User: How does a nanobody grip a site where a few leucines lie among charged side chains and exposed backbone? The target is the HTH La-type RNA-binding domain of Arabidopsis thaliana La protein 2.

Target: SSFNEETAKKLLTQVEFYFSDSNLPTDGFLNREVTKSKDGLVSLPLVCSFSRMRNLLGLGNINREDIPPRIVEEVANLLRTSDFLKVSNNGQRIGRGTKLSKPE

Starting nanobody: EVQLVESGGGLVQPGGSLRLSCAASGFIFSVYTMGWFRQAPGQEREFVAAINRNGGRTDYSDSAEGRFTISRDNAKNTVYLQMNSLKPEDTGVYFCARRQTGGGEPVVDVWGQGTQVTVSS

Reply: It has to cover nonpolar surface while compensating polar groups for the water they lose. All structures and outcomes here are computed predictions, not assay measurements. Numbering runs sequentially along each chain, without an antibody scheme.

User: In the binder's CDR1, Tyr32 rests against target Thr81. What does Y32S do to affinity?

Reply: It reduces predicted affinity, so the starting design remains the baseline, our best so far. No reliable pose emerges, but serine is probably too small to replace the ring's packing.

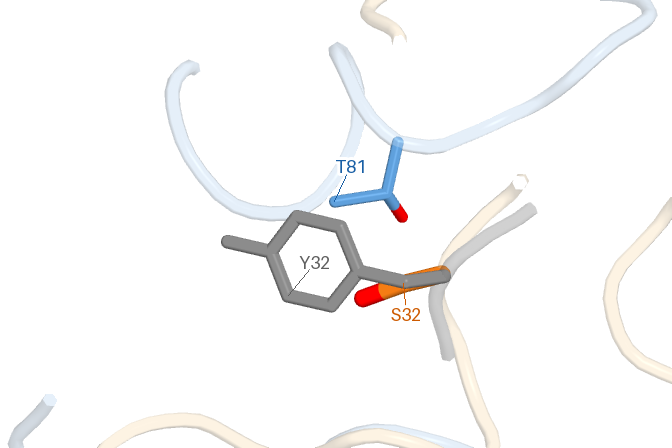
Y32S near target Thr81, with the old side chain gray, the new one orange and the target's residues blue. Throughout, dashed lines are the polar contacts of just the one model drawn; only those that persist from model to model count as bonds in the text.

User: Binder Val31 touches target Leu12 and Leu78, and its backbone hydrogen-bonds to Thr81. Would V31L bind more weakly or more strongly?

Reply: More weakly, the prediction says. The pose is uncertain, though leucine's longer, differently branched shape may fit poorly here.

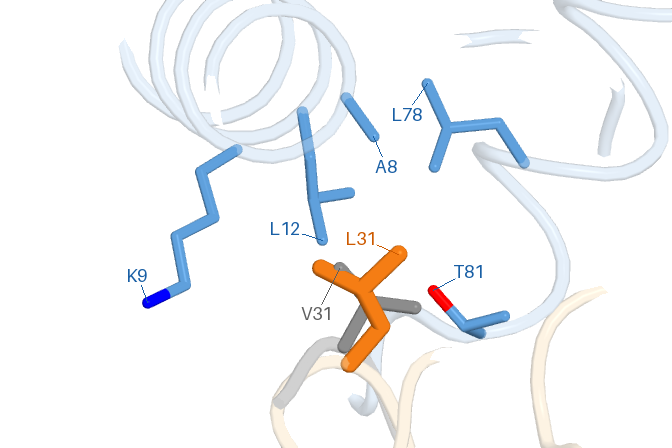
V31L with target Leu12, Leu78 and Thr81.

User: CDR2's Asp59 only grazes target Ser101 and Pro103. True or false: D59Y boosts affinity.

Reply: False; predicted affinity stays level, and the baseline stands. Tyrosine merely brushes target Asp83, while binder Gln100 loses its packing against Arg80. Position 59 seems peripheral.

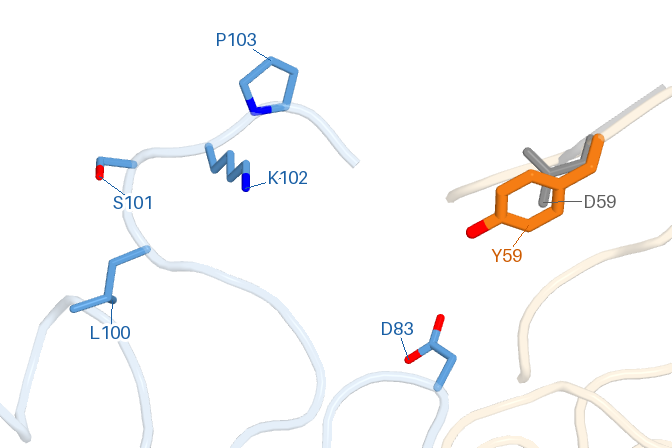
D59Y with target Asp83, Ser101 and Pro103.

User: CDR1's Ser30 hydrogen-bonds to target Glu5. Is the binder worse after S30Y?

Reply: Yes, it is predicted to bind worse. There is no dependable pose, but a bulky ring could disrupt that short-range hydrogen bond.

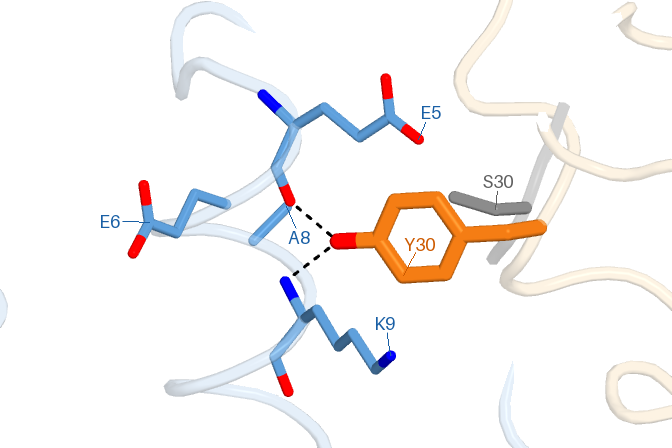
S30Y with target Glu5, Ala8 and Lys9.

User: Back at binder Asp59, on the fringe of target Ser101 and Pro103, what does D59F do?

Reply: It leaves computed affinity about the same and is not kept. Its pose is unresolved, but neither aromatic replacement appears to offer anything.

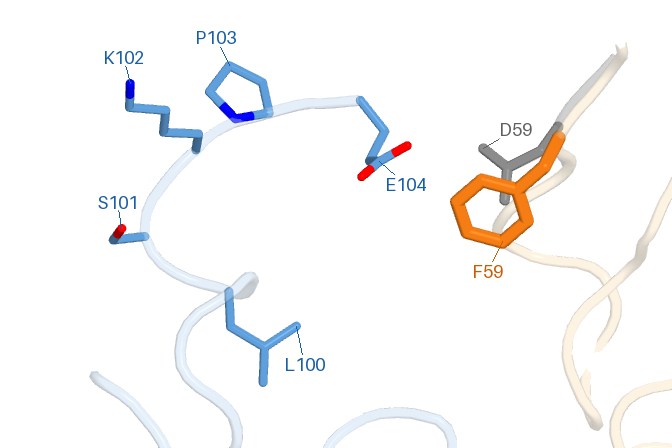
D59F with target Leu100, Ser101 and Pro103.

User: CDR3's Gly102 shares a backbone-to-backbone hydrogen bond with target Arg80. Would G102Y be weaker or stronger?

Reply: Stronger, by prediction, and it becomes the baseline. That bond goes, but tyrosine lies against target Arg80 and Asn89, and binder Thr101 gains a hydrogen bond to Arg80's backbone. The ring probably covers surface that glycine leaves bare.

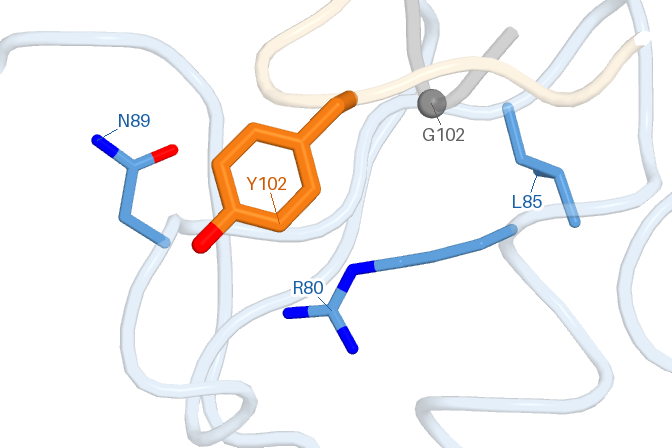
G102Y with target Arg80, Leu85 and Asn89.

User: In this baseline, CDR1's Thr33 scarcely reaches target Asp83. True or false: T33I raises affinity.

Reply: False; modelled affinity holds level, so threonine stays. Isoleucine contacts target Asp83 and Leu100, binder Ala50 meets that leucine, and binder Asn52 hydrogen-bonds to Asp83. Losing Val31's packing on target Thr81 and Thr101's added bond may offset those gains.

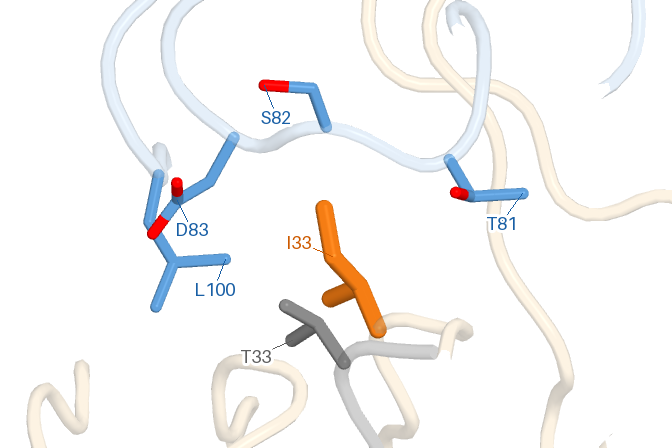
T33I with target Thr81, Asp83 and Leu100.

User: Binder Thr101 bonds to target Arg80's backbone through both its backbone and its side chain. Does T101D make binding worse?

Reply: No, predicted binding is about the same, and the baseline is unchanged. Only the backbone bond survives, while binder Asn52 gains packing and a hydrogen bond with target Asp83, perhaps compensating.

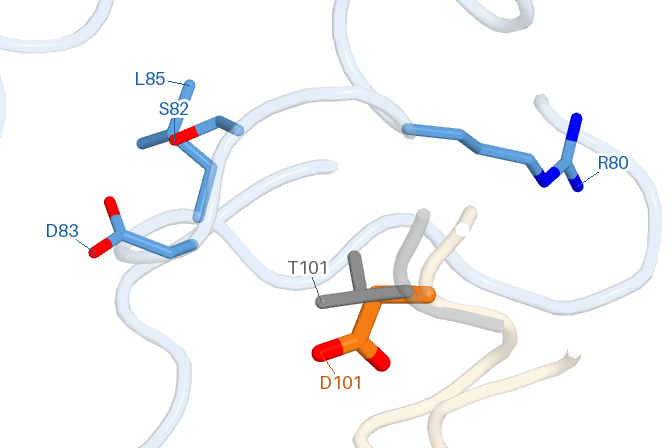
T101D with target Arg80, Ser82 and Asp83.

User: Binder Val31 now sits against target Leu12 and Thr81, keeping its backbone bond. What does V31S do to affinity?

Reply: It sharply reduces predicted affinity. No trustworthy pose results; a small polar side chain presumably cannot replace valine's nonpolar contact.

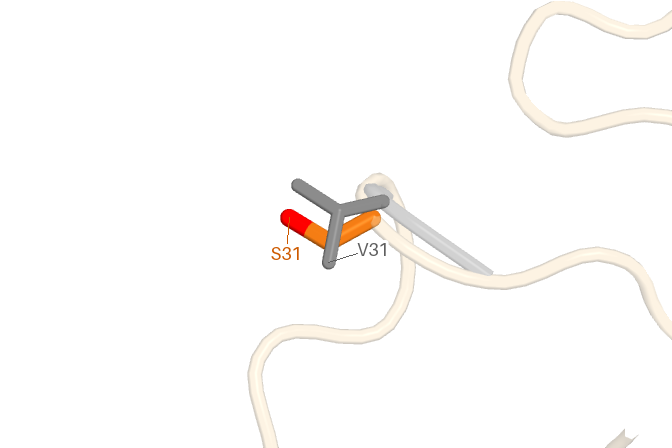
V31S, with the old binder laid onto the new pose and no target residue close enough to draw.

User: Would T33N, at the binder threonine that skims target Asp83, weaken or strengthen binding?

Reply: It is expected to weaken it, with the pose left uncertain. Since isoleucine is tolerated, the beta branching it shares with threonine may matter more than polarity.

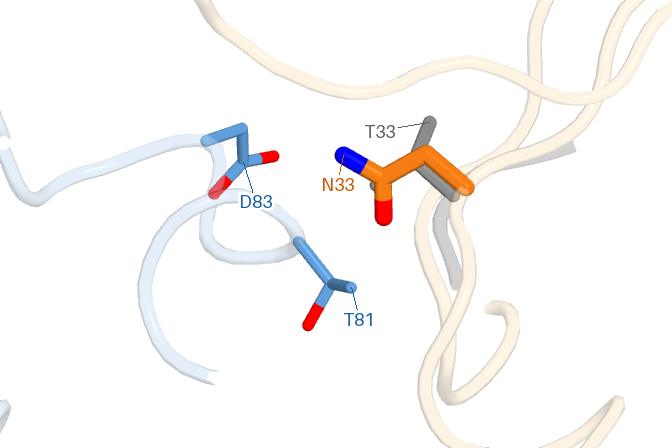
T33N with target Thr81 and Asp83.

User: CDR2's Asn52 has only glancing contact with target Asp83. True or false: N52H improves affinity.

Reply: False; computed affinity goes down. Histidine both hydrogen-bonds to Asp83 and packs against it, so the contacts do not explain the loss.

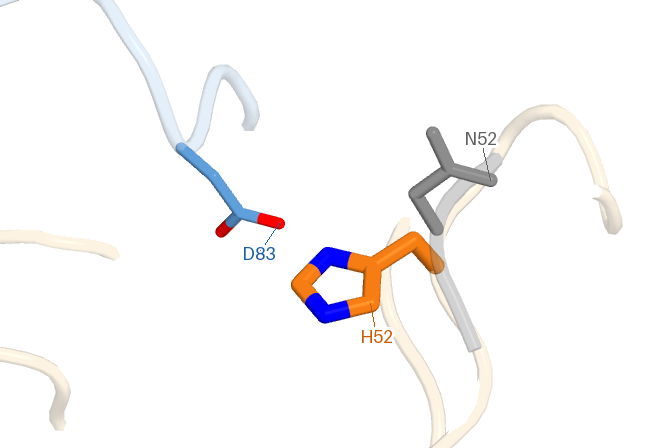
N52H with target Asp83.

User: CDR3's Gln100 just brushes target Arg80. Is the binder worse after Q100I?

Reply: No, it is predicted to bind far better, and Q100I joins G102Y in the baseline. Isoleucine settles against Arg80, although binder Thr101 loses its side-chain bond there. Arginine has a hydrocarbon stretch beneath its charged tip, which plausibly suits a nonpolar partner.

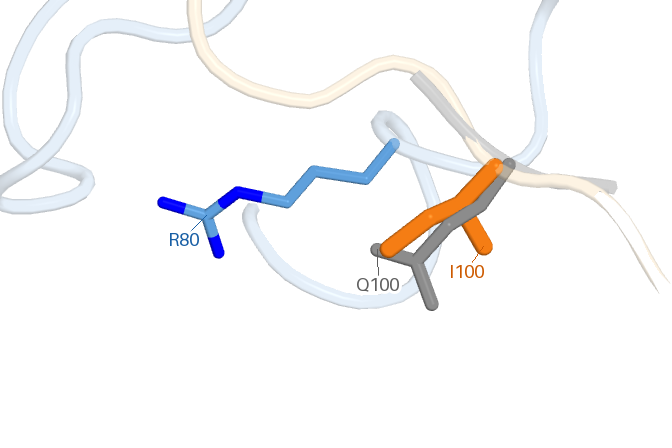
Q100I with target Arg80.

User: Binder Val31 now contacts target Leu12, Leu78 and Thr81. What does V31W do?

Reply: It greatly lowers predicted affinity. The pose is unreliable, but tryptophan is probably too large. With leucine and serine also losing, this spot seems to need valine's size and shape.

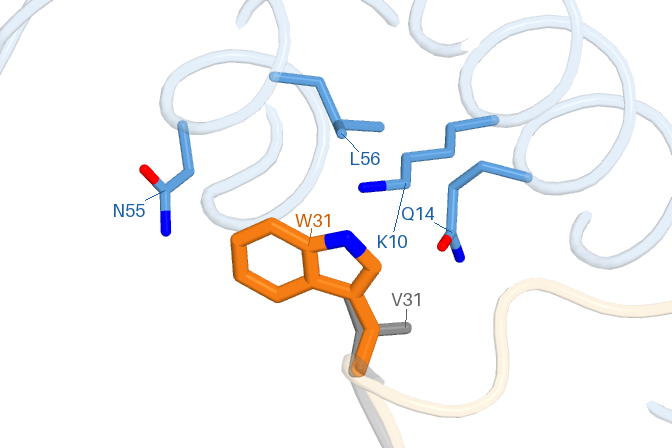
V31W, with the old binder laid onto the new pose, near target Lys10, Gln14, Asn55 and Leu56.

User: Binder Thr101 now hydrogen-bonds to the backbones of target Arg80 and Ser82. Would T101R be weaker or stronger?

Reply: Stronger in the prediction, so this mutation enters the baseline. Arginine keeps the Arg80 bond, gives up the Ser82 bond and lies against target Asp83. Its reach may help, as may its charge, though aspartate's level result argues against charge alone.

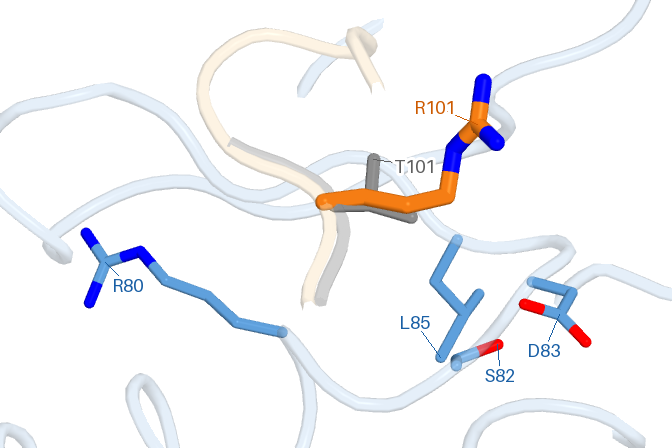
T101R with target Arg80, Ser82 and Asp83.

User: CDR1's Ile28 leans on target Glu5. True or false: I28T boosts affinity.

Reply: False; predicted affinity falls. Threonine still touches Glu5, binder Arg101 gains a salt bridge to target Asp83, and binder Gly103 a backbone hydrogen bond to Asn89. However, Val31 loses its packing against target Thr81. That loss and threonine's smaller nonpolar surface may outweigh the polar gains.

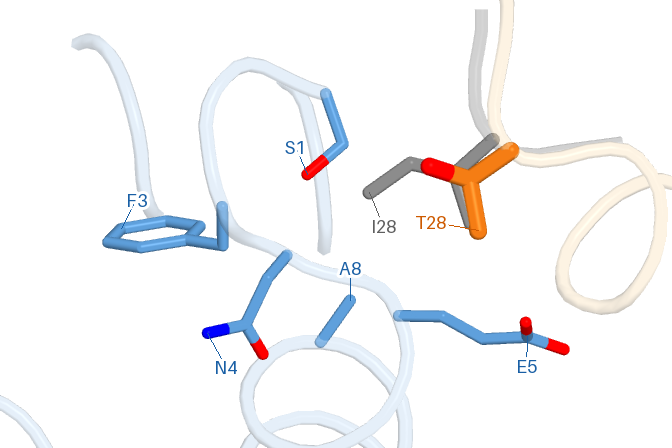
I28T with target Phe3, Glu5 and Ala8.

User: CDR3's Gly104 hardly meets target Lys86. Is the binder worse after G104L?

Reply: Yes, modelled binding is slightly worse, so glycine stays. Leucine contacts target Lys86 and Gly97, but binder Arg53 stops packing against target Leu12, possibly an unfavorable trade.

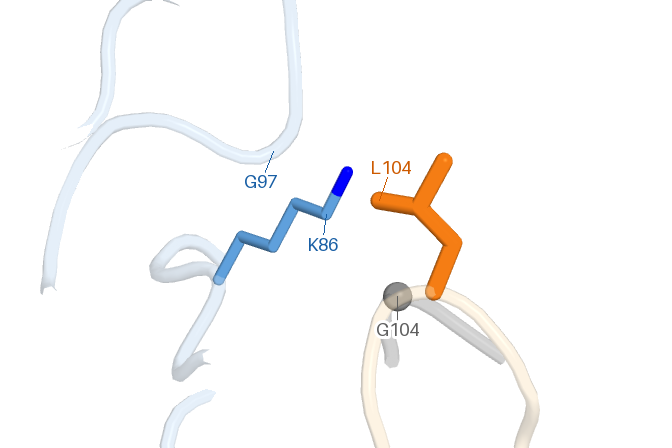
G104L with target Lys86 and Gly97.

User: Which design ranks highest overall?

Reply: Q100I/T101R/G102Y, which is predicted to bind far better than the start and has a confidently modelled interface.

Its sequence: EVQLVESGGGLVQPGGSLRLSCAASGFIFSVYTMGWFRQAPGQEREFVAAINRNGGRTDYSDSAEGRFTISRDNAKNTVYLQMNSLKPEDTGVYFCARRIRYGGEPVVDVWGQGTQVTVSS

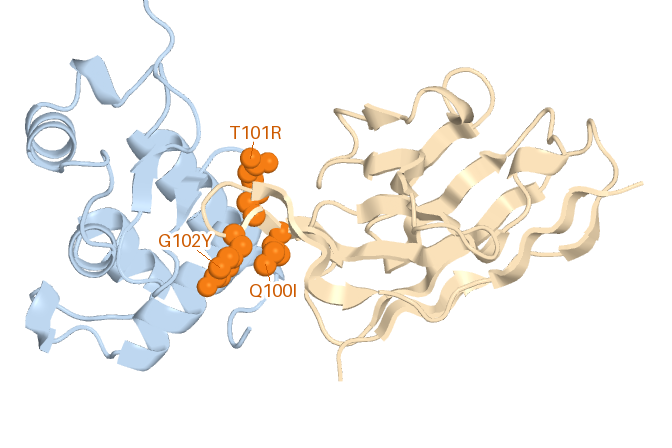
The whole final complex, with the target pale blue, the binder pale orange and the side chains that differ from the start as orange spheres.

User: What does this target want from a binder?

Reply: The predictions favor substantial CDR3 side chains around target Arg80: nonpolar Ile100 against it, aromatic Tyr102 spanning it and Asn89 while bonding to Asn89's backbone, and long Arg101 reaching Asp83 while keeping the backbone bond to Arg80.

In CDR1, they favor compact, nonpolar Val31 against target Leu12, Leu78 and Thr81, Tyr32's ring on Thr81, nonpolar Ile28 and small, polar Ser30 at Glu5, and a beta-branched residue at 33 near Asp83. Binder Arg53 contacts target Leu12 and forms a salt bridge with Glu16, though no trial tests it.

They argue against resizing the binder's Val31, enlarging Ser30, shrinking Ile28 or Tyr32, and placing asparagine at 33, histidine at 52 or, more mildly, leucine at 104. Aromatics at 59 bring no predicted gain. Added contacts seem most useful when the existing packing on the target's Leu12 and Thr81 survives.